# Fitting a nanobody to a helical face of a DUF982 protein

How can a binder cover exposed hydrophobic side chains while satisfying the charges around them? That is the problem posed by this largely helical site on a DUF982 domain-containing protein from a Mesorhizobium species.

Target sequence: MSELILPTPMRIKPHGSDTIRDVATLRDASEILIDWRQAKRGPFYQAAREKVEAALETQRGAAEAQEAFAALCSHAGVLVR

Starting nanobody: QVQLQESGGGLVQPGGSLRLSCAASGRTSSILIMGWFRQAPGKGREFVASIRLISGRTDYTDSVKGRFTISRDNAKNTMYLQMNNLKPEDTATYYCARIPFSSRNPRDPRGAHWGQGTQVTVSS

This is the structural model for those sequences.
């Protein structure tokens, strides 16, 4: 399976977790998106999902997908510096 | 475009075992969740098991826990269902499925992409 490496690795602390998860690839990001709470799947989630899915399919656009994923995580308050 | 091809079905006695395979071909790089559903005559398709291809996390319907094991070989783009201690109530057409990335409920058959199915018959 090919994986797209993010330009800049990210660190995510999911709500209700003591654990920080490292996100280095778009496949790592997809695991976080699959677990995203249904009630919280608003416009930021939809944008991130679309960009990540497109990047996995085309194997292009990791920077755009990371930007959308980072915006989602920042909006949700789970992005760690 | 993704194509799914099931194999491994057959006729087996109660207590027997079968191993189903599902080979994925085409644009497989975006496939993240796969699963097995089954359909007995006159009934709807019901969830059996699913697996996340990256993490390996699995989910099973209660009636197959401890008897069925889902697995994957990502290098071969193939998913497997090992079925042990088979019972007559397991008789059904078994379908391999690609479950949508954004599915609200991966156990819901709506929105899945399906293979052609393989028959499993458990009969004394």
């Amino acid at each position: 399976m090919s994986e797209l490496i993010l330009p800049t690795p990210m660190r995510i602390k999911p709500h209700g977790s003591d654990t920080i998860r490292d996100v280095a690839t778009l496949r790592d990001a997809s695991e976080i998106l699959i677990d995203w709470r249904q009630a919280k799947r608003g416009p930021f989630y939809q944008a991130a999902r679309e960009k990540v899915e497109a990047a996995l399919e085309t194997q292009r656009g990791a920077a755009e997908a990371q930007e959308a994923f980072a915006a989602l995580c920042s909006h949700a308050g789970v992005l760690v510096r | 475009q993704v194509q799914l091809q099931e194999s491994g079905g057959g006729l087996v006695q109660p207590g027997g075992s079968l191993r189903l395979s599902c080979a994925a071909s085409g644009r497989t790089s975006s496939i993240l969740i796969m699963g097995w559903f089954r359909q007995a005559p006159g009934k709807g398709r019901e969830f059996v098991a699913s697996i996340r291809l990256i993490s390996g996390r699995t989910d099973y319907t209660d009636s197959v826990k401890g008897r069925f094991t889902i697995s994957r070989d990502n290098a071969k783009n193939t998913m497997y269902l090992q079925m042990n201690n088979l019972k007559p109530e397991d008789t059904a057409t078994y379908y391999c499925a690609r479950i949508p990335f954004s599915s609200r409920n991966p156990r819901d058959p709506r929105g899945a992409h399906w293979g052609q199915g393989t028959q499993v018959t458990v009969s004394s």

Every structure and binding outcome here is computed, not measured. Each trial is built on the running best and compared with it. Numbering is sequential along each chain, and all replacements are in the binder's three loops, CDR1 to CDR3.

## CDR1 and CDR2 along the target's helices

Q: Do L32I and S55A cost any binding to the target?

A: No, the pair gains predicted binding and becomes the running best. In CDR1, I32 keeps leucine's contact with target L56 and adds target R27 and S30. In CDR2, A55 gives up serine's hydrogen bond to target E31. Broader packing may outweigh that loss, but neither replacement is tested alone.

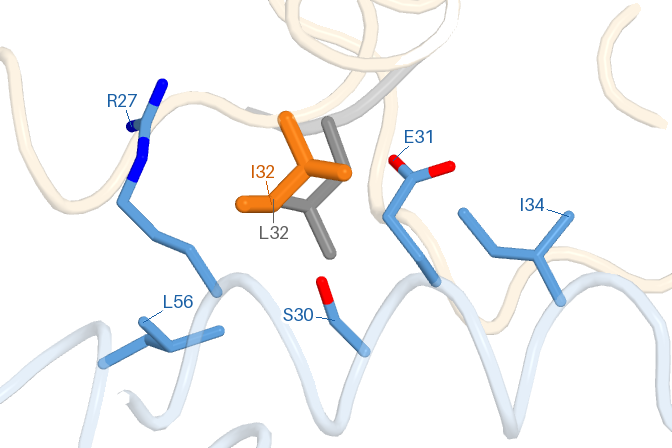
L32I near target R27, S30 and L56, with the old side chain gray, the new one orange and target residues blue. In every panel, a dashed line is a polar contact in that particular model; a bond that most other predictions lack is treated as absent in the text.

Q: Do R52M and S102L make this a better binder?

A: No, a far worse one is predicted, with no reliable placement on the target. In the running best, CDR2's R52 forms salt bridges with target E31 and D35, while CDR3's S102 rests against target R49. Neutral methionine cannot pair with those acids, a plausible cause, though leucine may contribute.

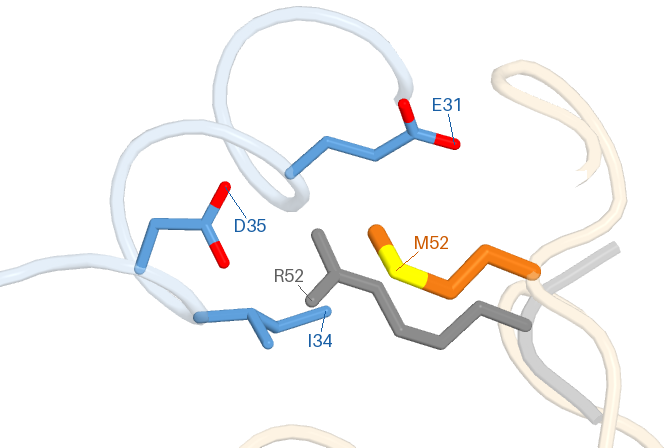
R52M beside target E31, I34 and D35.

Q: Does binding survive I33Y and I54K intact?

A: No, predicted binding weakens sharply, and the pose becomes uncertain. Beforehand, binder I33 meets target I34, and binder I54 lies against target R27 and E31. Tyrosine may be too bulky, or lysine poorly suited beside arginine; the trial cannot separate them.

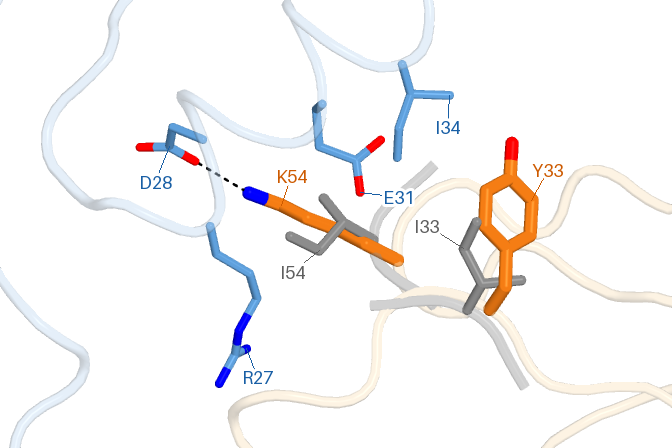
I54K and I33Y with target R27, D28, E31 and I34.

## CDR3 opposite target E53 and E57

Q: After R98P, how well does the nanobody bind?

A: Probably less well than before, the model predicts. Binder R98 forms a salt bridge with target E57, whereas proline finds no lasting contact, and binder S30 also leaves target L56. The missing charge likely matters, and proline's constrained backbone may reshape the base of CDR3.

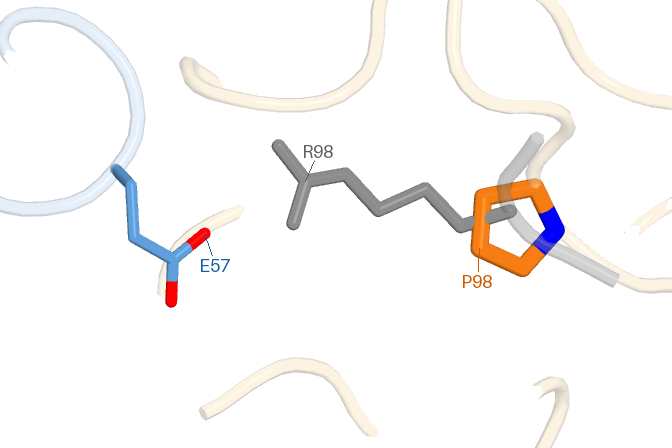
R98P opposite target E57.

Q: Does S102Y strengthen the binder's hold?

A: Yes, it strengthens predicted binding and is carried forward. Serine only packs against target R49. Tyrosine keeps that contact, lies against target E53 and hydrogen-bonds to it, while a backbone hydrogen bond forms with target R41. Binder R104 also gains contacts with target Q38. A long ring tipped with a hydroxyl seems to suit this charged surface.

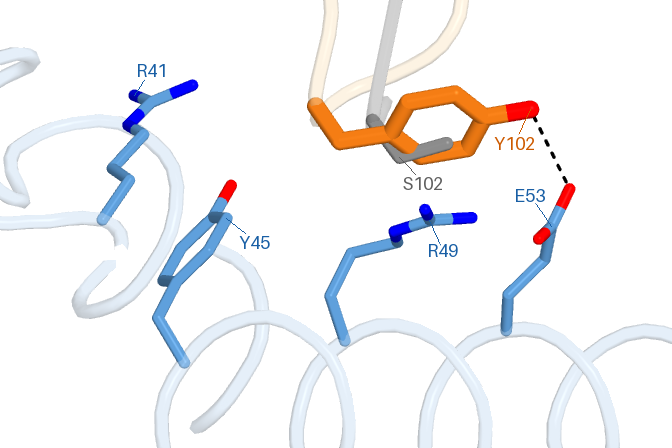
S102Y among target R41, Y45, R49 and E53.

## Around target R27 and E31

Q: Do I54L and A55S cost any binding?

A: No, modelled binding improves, and both join the running best. L54 lies against target R27 and E31 as isoleucine did, while the restored S55 makes side-chain and backbone hydrogen bonds with target E31. Those bonds may help, but so may leucine's different shape.

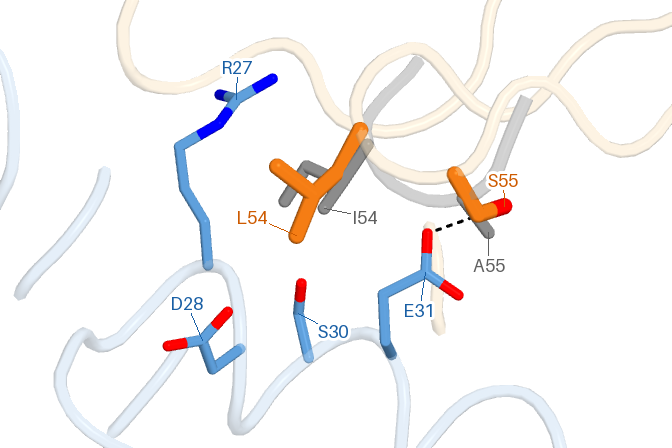
I54L and A55S with target R27, D28, S30 and E31.

Q: Do I31Y and Y102T make this a better binder?

A: No, the prediction is much worse and gives no trustworthy pose. CDR1's I31 makes a backbone hydrogen bond with target R27, which a large ring might disturb. Threonine at binder position 102 is probably too short to reproduce tyrosine's contacts with target E53. Either could be responsible.

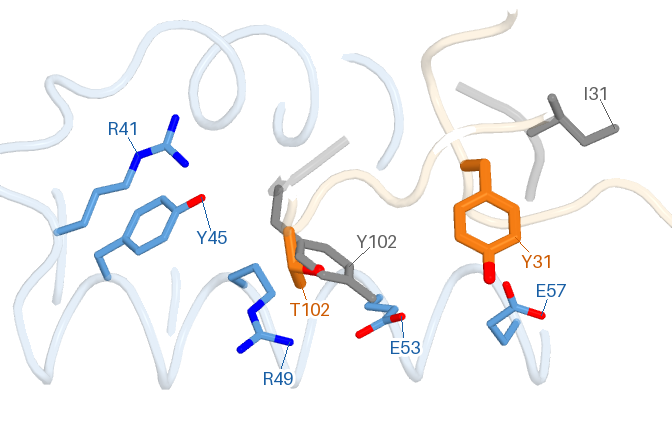
Y102T and I31Y laid onto the earlier design's pose, with target R41, R49, E53 and E57.

Q: Does binding survive I32Q intact?

A: No, it is predicted to weaken. Isoleucine nestles against target R27, S30 and L56, but glutamine only grazes the latter two. Binder S30 also loses target L56, and binder S55 its bonds to target E31. This spot appears to prefer a branched hydrophobic side chain to a polar amide.

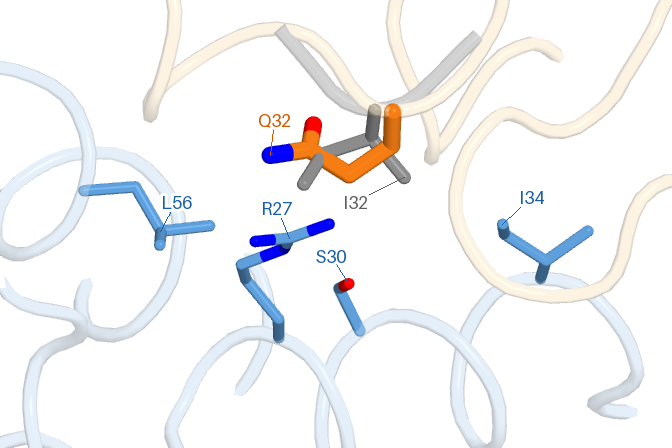
I32Q among target R27, S30, I34 and L56.

## Between the target's helices

Q: After F101S and S103Y, how well does the nanobody bind?

A: Probably far less well; the prediction yields no dependable pose. CDR3's F101 spans both target helices, touching their S30, L33, I34, R49, V52, E53 and L56, while binder S103 merely brushes target Q38 and R41. Serine would likely leave the ring's hydrophobic seat unfilled, though the added tyrosine could also interfere.

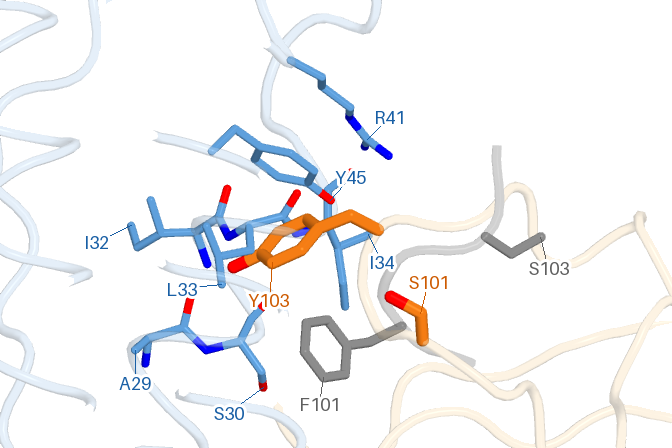
F101S and S103Y laid onto the earlier design's pose, with target S30, L33, I34, R41 and Y45.

Q: Do I33M and F101D strengthen the binder's hold?

A: No, predicted binding gets much weaker, and the binder's placement is unclear. Aspartate would bring a negative charge to where phenylalanine meets target L33, V52 and L56, close to the target's acidic E53. That looks costly, but exchanging binder I33 for flexible methionine against target I34 may also count.

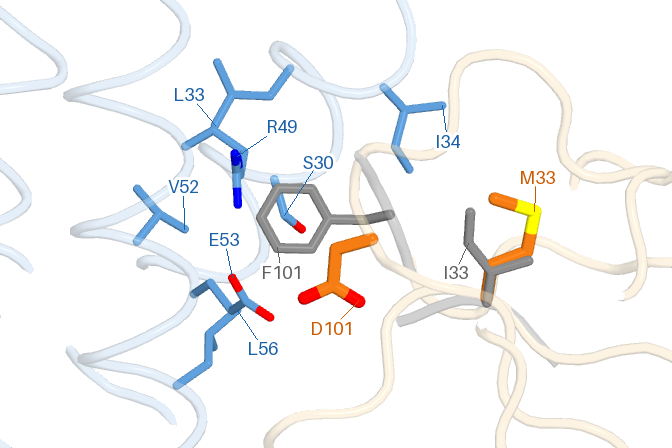
F101D and I33M laid onto the earlier design's pose, with target L33, I34, V52, E53 and L56.

## The target's N-terminus and the rim

Q: Do S29L and R98K cost any binding?

A: No, the pair gains computed binding and is kept. In CDR1, L29 trades serine's hydrogen bond to target Q59 for packing against target M1, E3 and R27, retaining a backbone bond with that arginine. K98 preserves the salt bridge to target E57. The added packing may explain the gain, which comes although binder S55 loses its bonds to target E31.

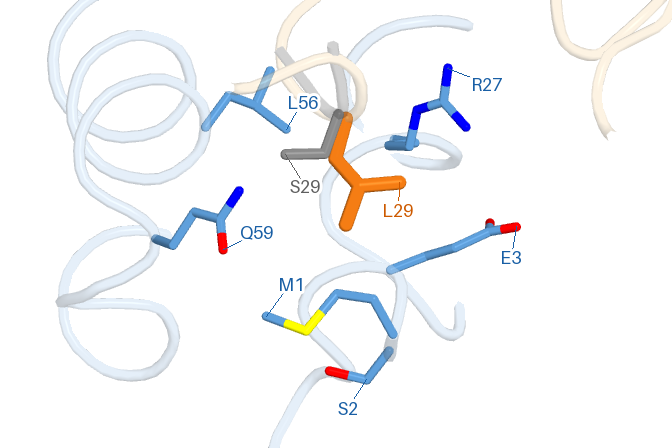
S29L near target M1, E3, R27 and Q59.

Q: Do L29P and L53I make this a better binder?

A: No, a far worse one is predicted. P29 keeps the backbone bond with target R27 but loses leucine's packing, and binder F101 loses target L56. Either residue at CDR2 position 53 only skims target R27. The contacts point toward proline, without isolating it.

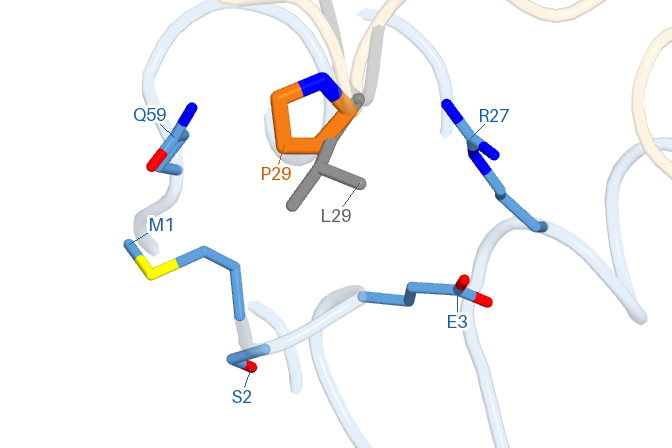
L29P near target M1, E3, R27 and Q59.

Q: Does binding survive the binder replacements R27K and R104N intact?

A: No, it weakens in the model. In CDR1, the hydrogen bond from position 27 moves from the backbone of target T58 to that of target E57. In CDR3, N104 still touches target Q38 but swaps its hydrogen bonds there for one to target R41. Arginine's reach may matter at either position.

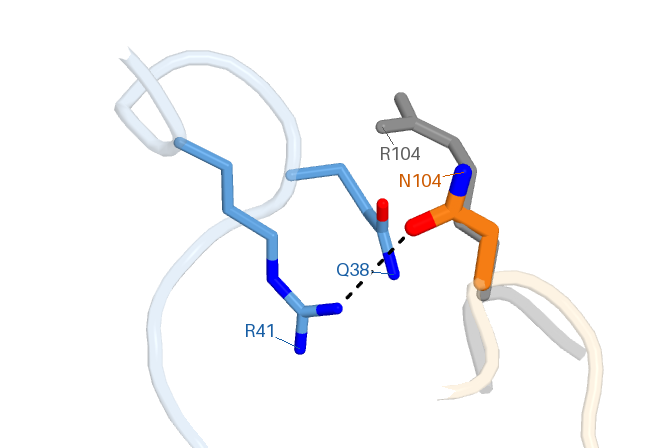
R104N beside target Q38 and R41.

## CDR2 and CDR3 across the helical face

Q: After I33M and R52M, how well does the nanobody bind?

A: Probably much less well than before, going by the prediction. Both methionines maintain contact with target I34, and M52 touches target E31, but the salt bridges to target E31 and D35 are gone. New backbone bonds from binder L54 and S55 to target E31 do not rescue it. Lost charge pairing is the likeliest cause, though R52M is never tried alone.

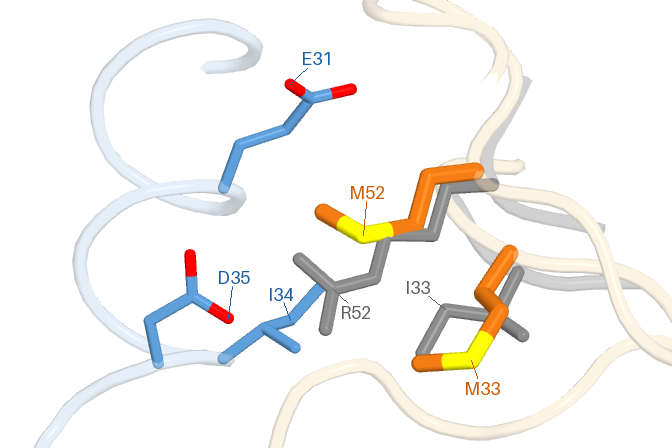
R52M and I33M with target E31, I34 and D35.

Q: Do L54W and Y102M strengthen the binder's hold?

A: No, predicted binding gets far weaker, and the pose shifts. W54 touches target R27 but no longer target E31. M102 retains target R49 but loses the hydrogen bonds to target R41 and E53. Tryptophan's bulk and the missing tyrosine could each unsettle the fit.

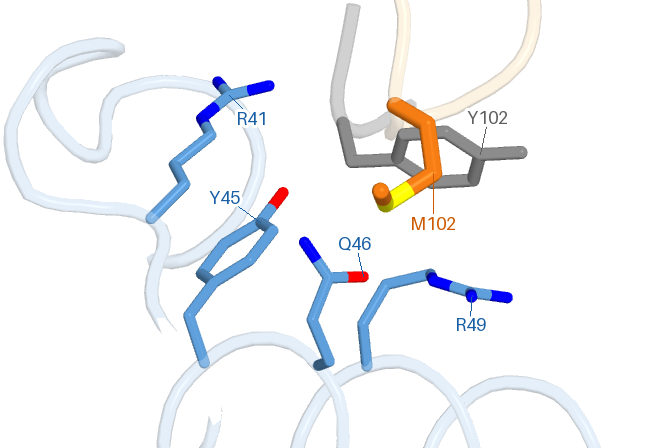
Y102M with target R41, Y45, Q46 and R49, the old binder laid onto the new pose.

Q: Do L29S and F101L cost any binding?

A: Yes, a great deal of predicted binding is lost. S29 regains its bond to target Q59 but gives up leucine's packing. L101 reaches target S30, I34 and E53 yet misses target L33, R49, V52 and L56. Since earlier running bests carried S29, the lost ring is the stronger suspect.

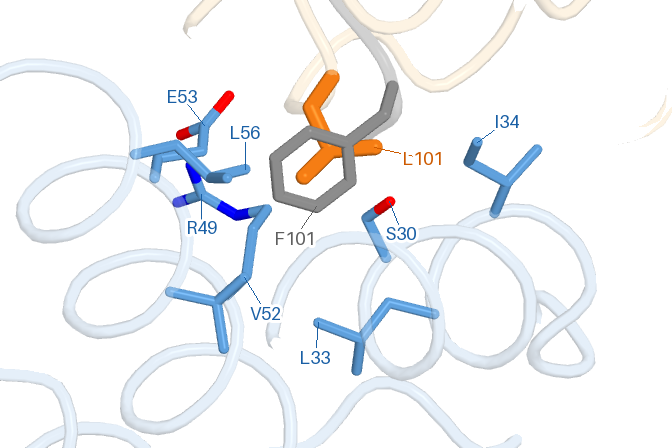
F101L among target S30, L33, I34, R49, V52, E53 and L56.

Q: Does L54V make this a better binder?

A: No, it is predicted to be about the same, so the running best keeps leucine. Valine touches target R27 but not target E31. Binder S55 recovers a hydrogen bond to that glutamate, while binder L29 stops packing against target R27. These changes may roughly cancel.

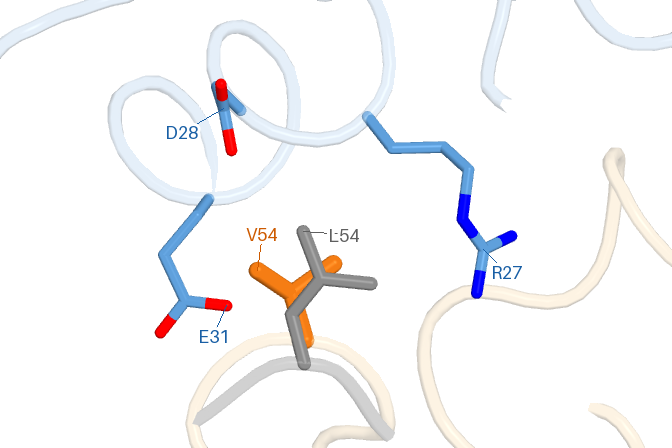
L54V beside target R27, D28 and E31.

## The whole interface

The best design overall carries S29L, L32I, I54L, R98K and S102Y, with position 55 back to serine. It is predicted to bind far better than the start, with a confidently modelled interface.

Final sequence: QVQLQESGGGLVQPGGSLRLSCAASGRTLSIIIMGWFRQAPGKGREFVASIRLLSGRTDYTDSVKGRFTISRDNAKNTMYLQMNNLKPEDTATYYCAKIPFYSRNPRDPRGAHWGQGTQVTVSS

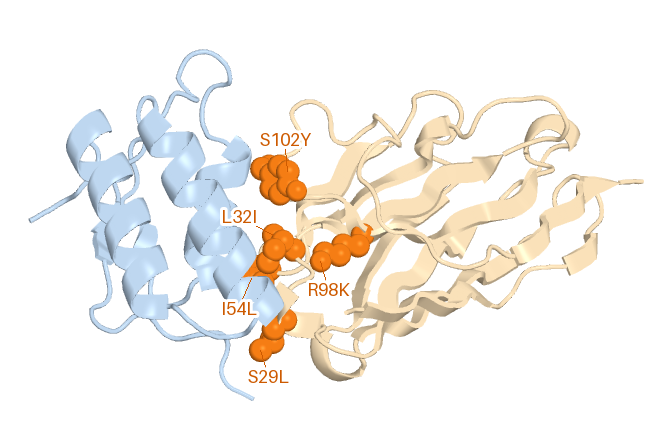
The final complex, target pale blue and binder pale orange, with side chains that differ from the start as orange spheres.

The predictions favor an aromatic pair in CDR3: F101 between the target's helices and Y102 reaching target R49 and E53. Around it, they favor branched hydrophobic side chains at binder positions 29, 32, 33 and 54, with valine doing about as well as leucine at 54. They also favor positive charges facing the target's acids, with binder R52 opposite E31 and D35, and lysine or arginine at binder position 98 opposite E57.

Single replacements argue against glutamine at binder position 32 and proline at 98. Less directly, paired trials caution against shrinking 101 or 102, neutralizing 52, putting proline at 29 or large rings at 31, 33 or 54, and replacing the binder's rim arginines, R27 and R104, together.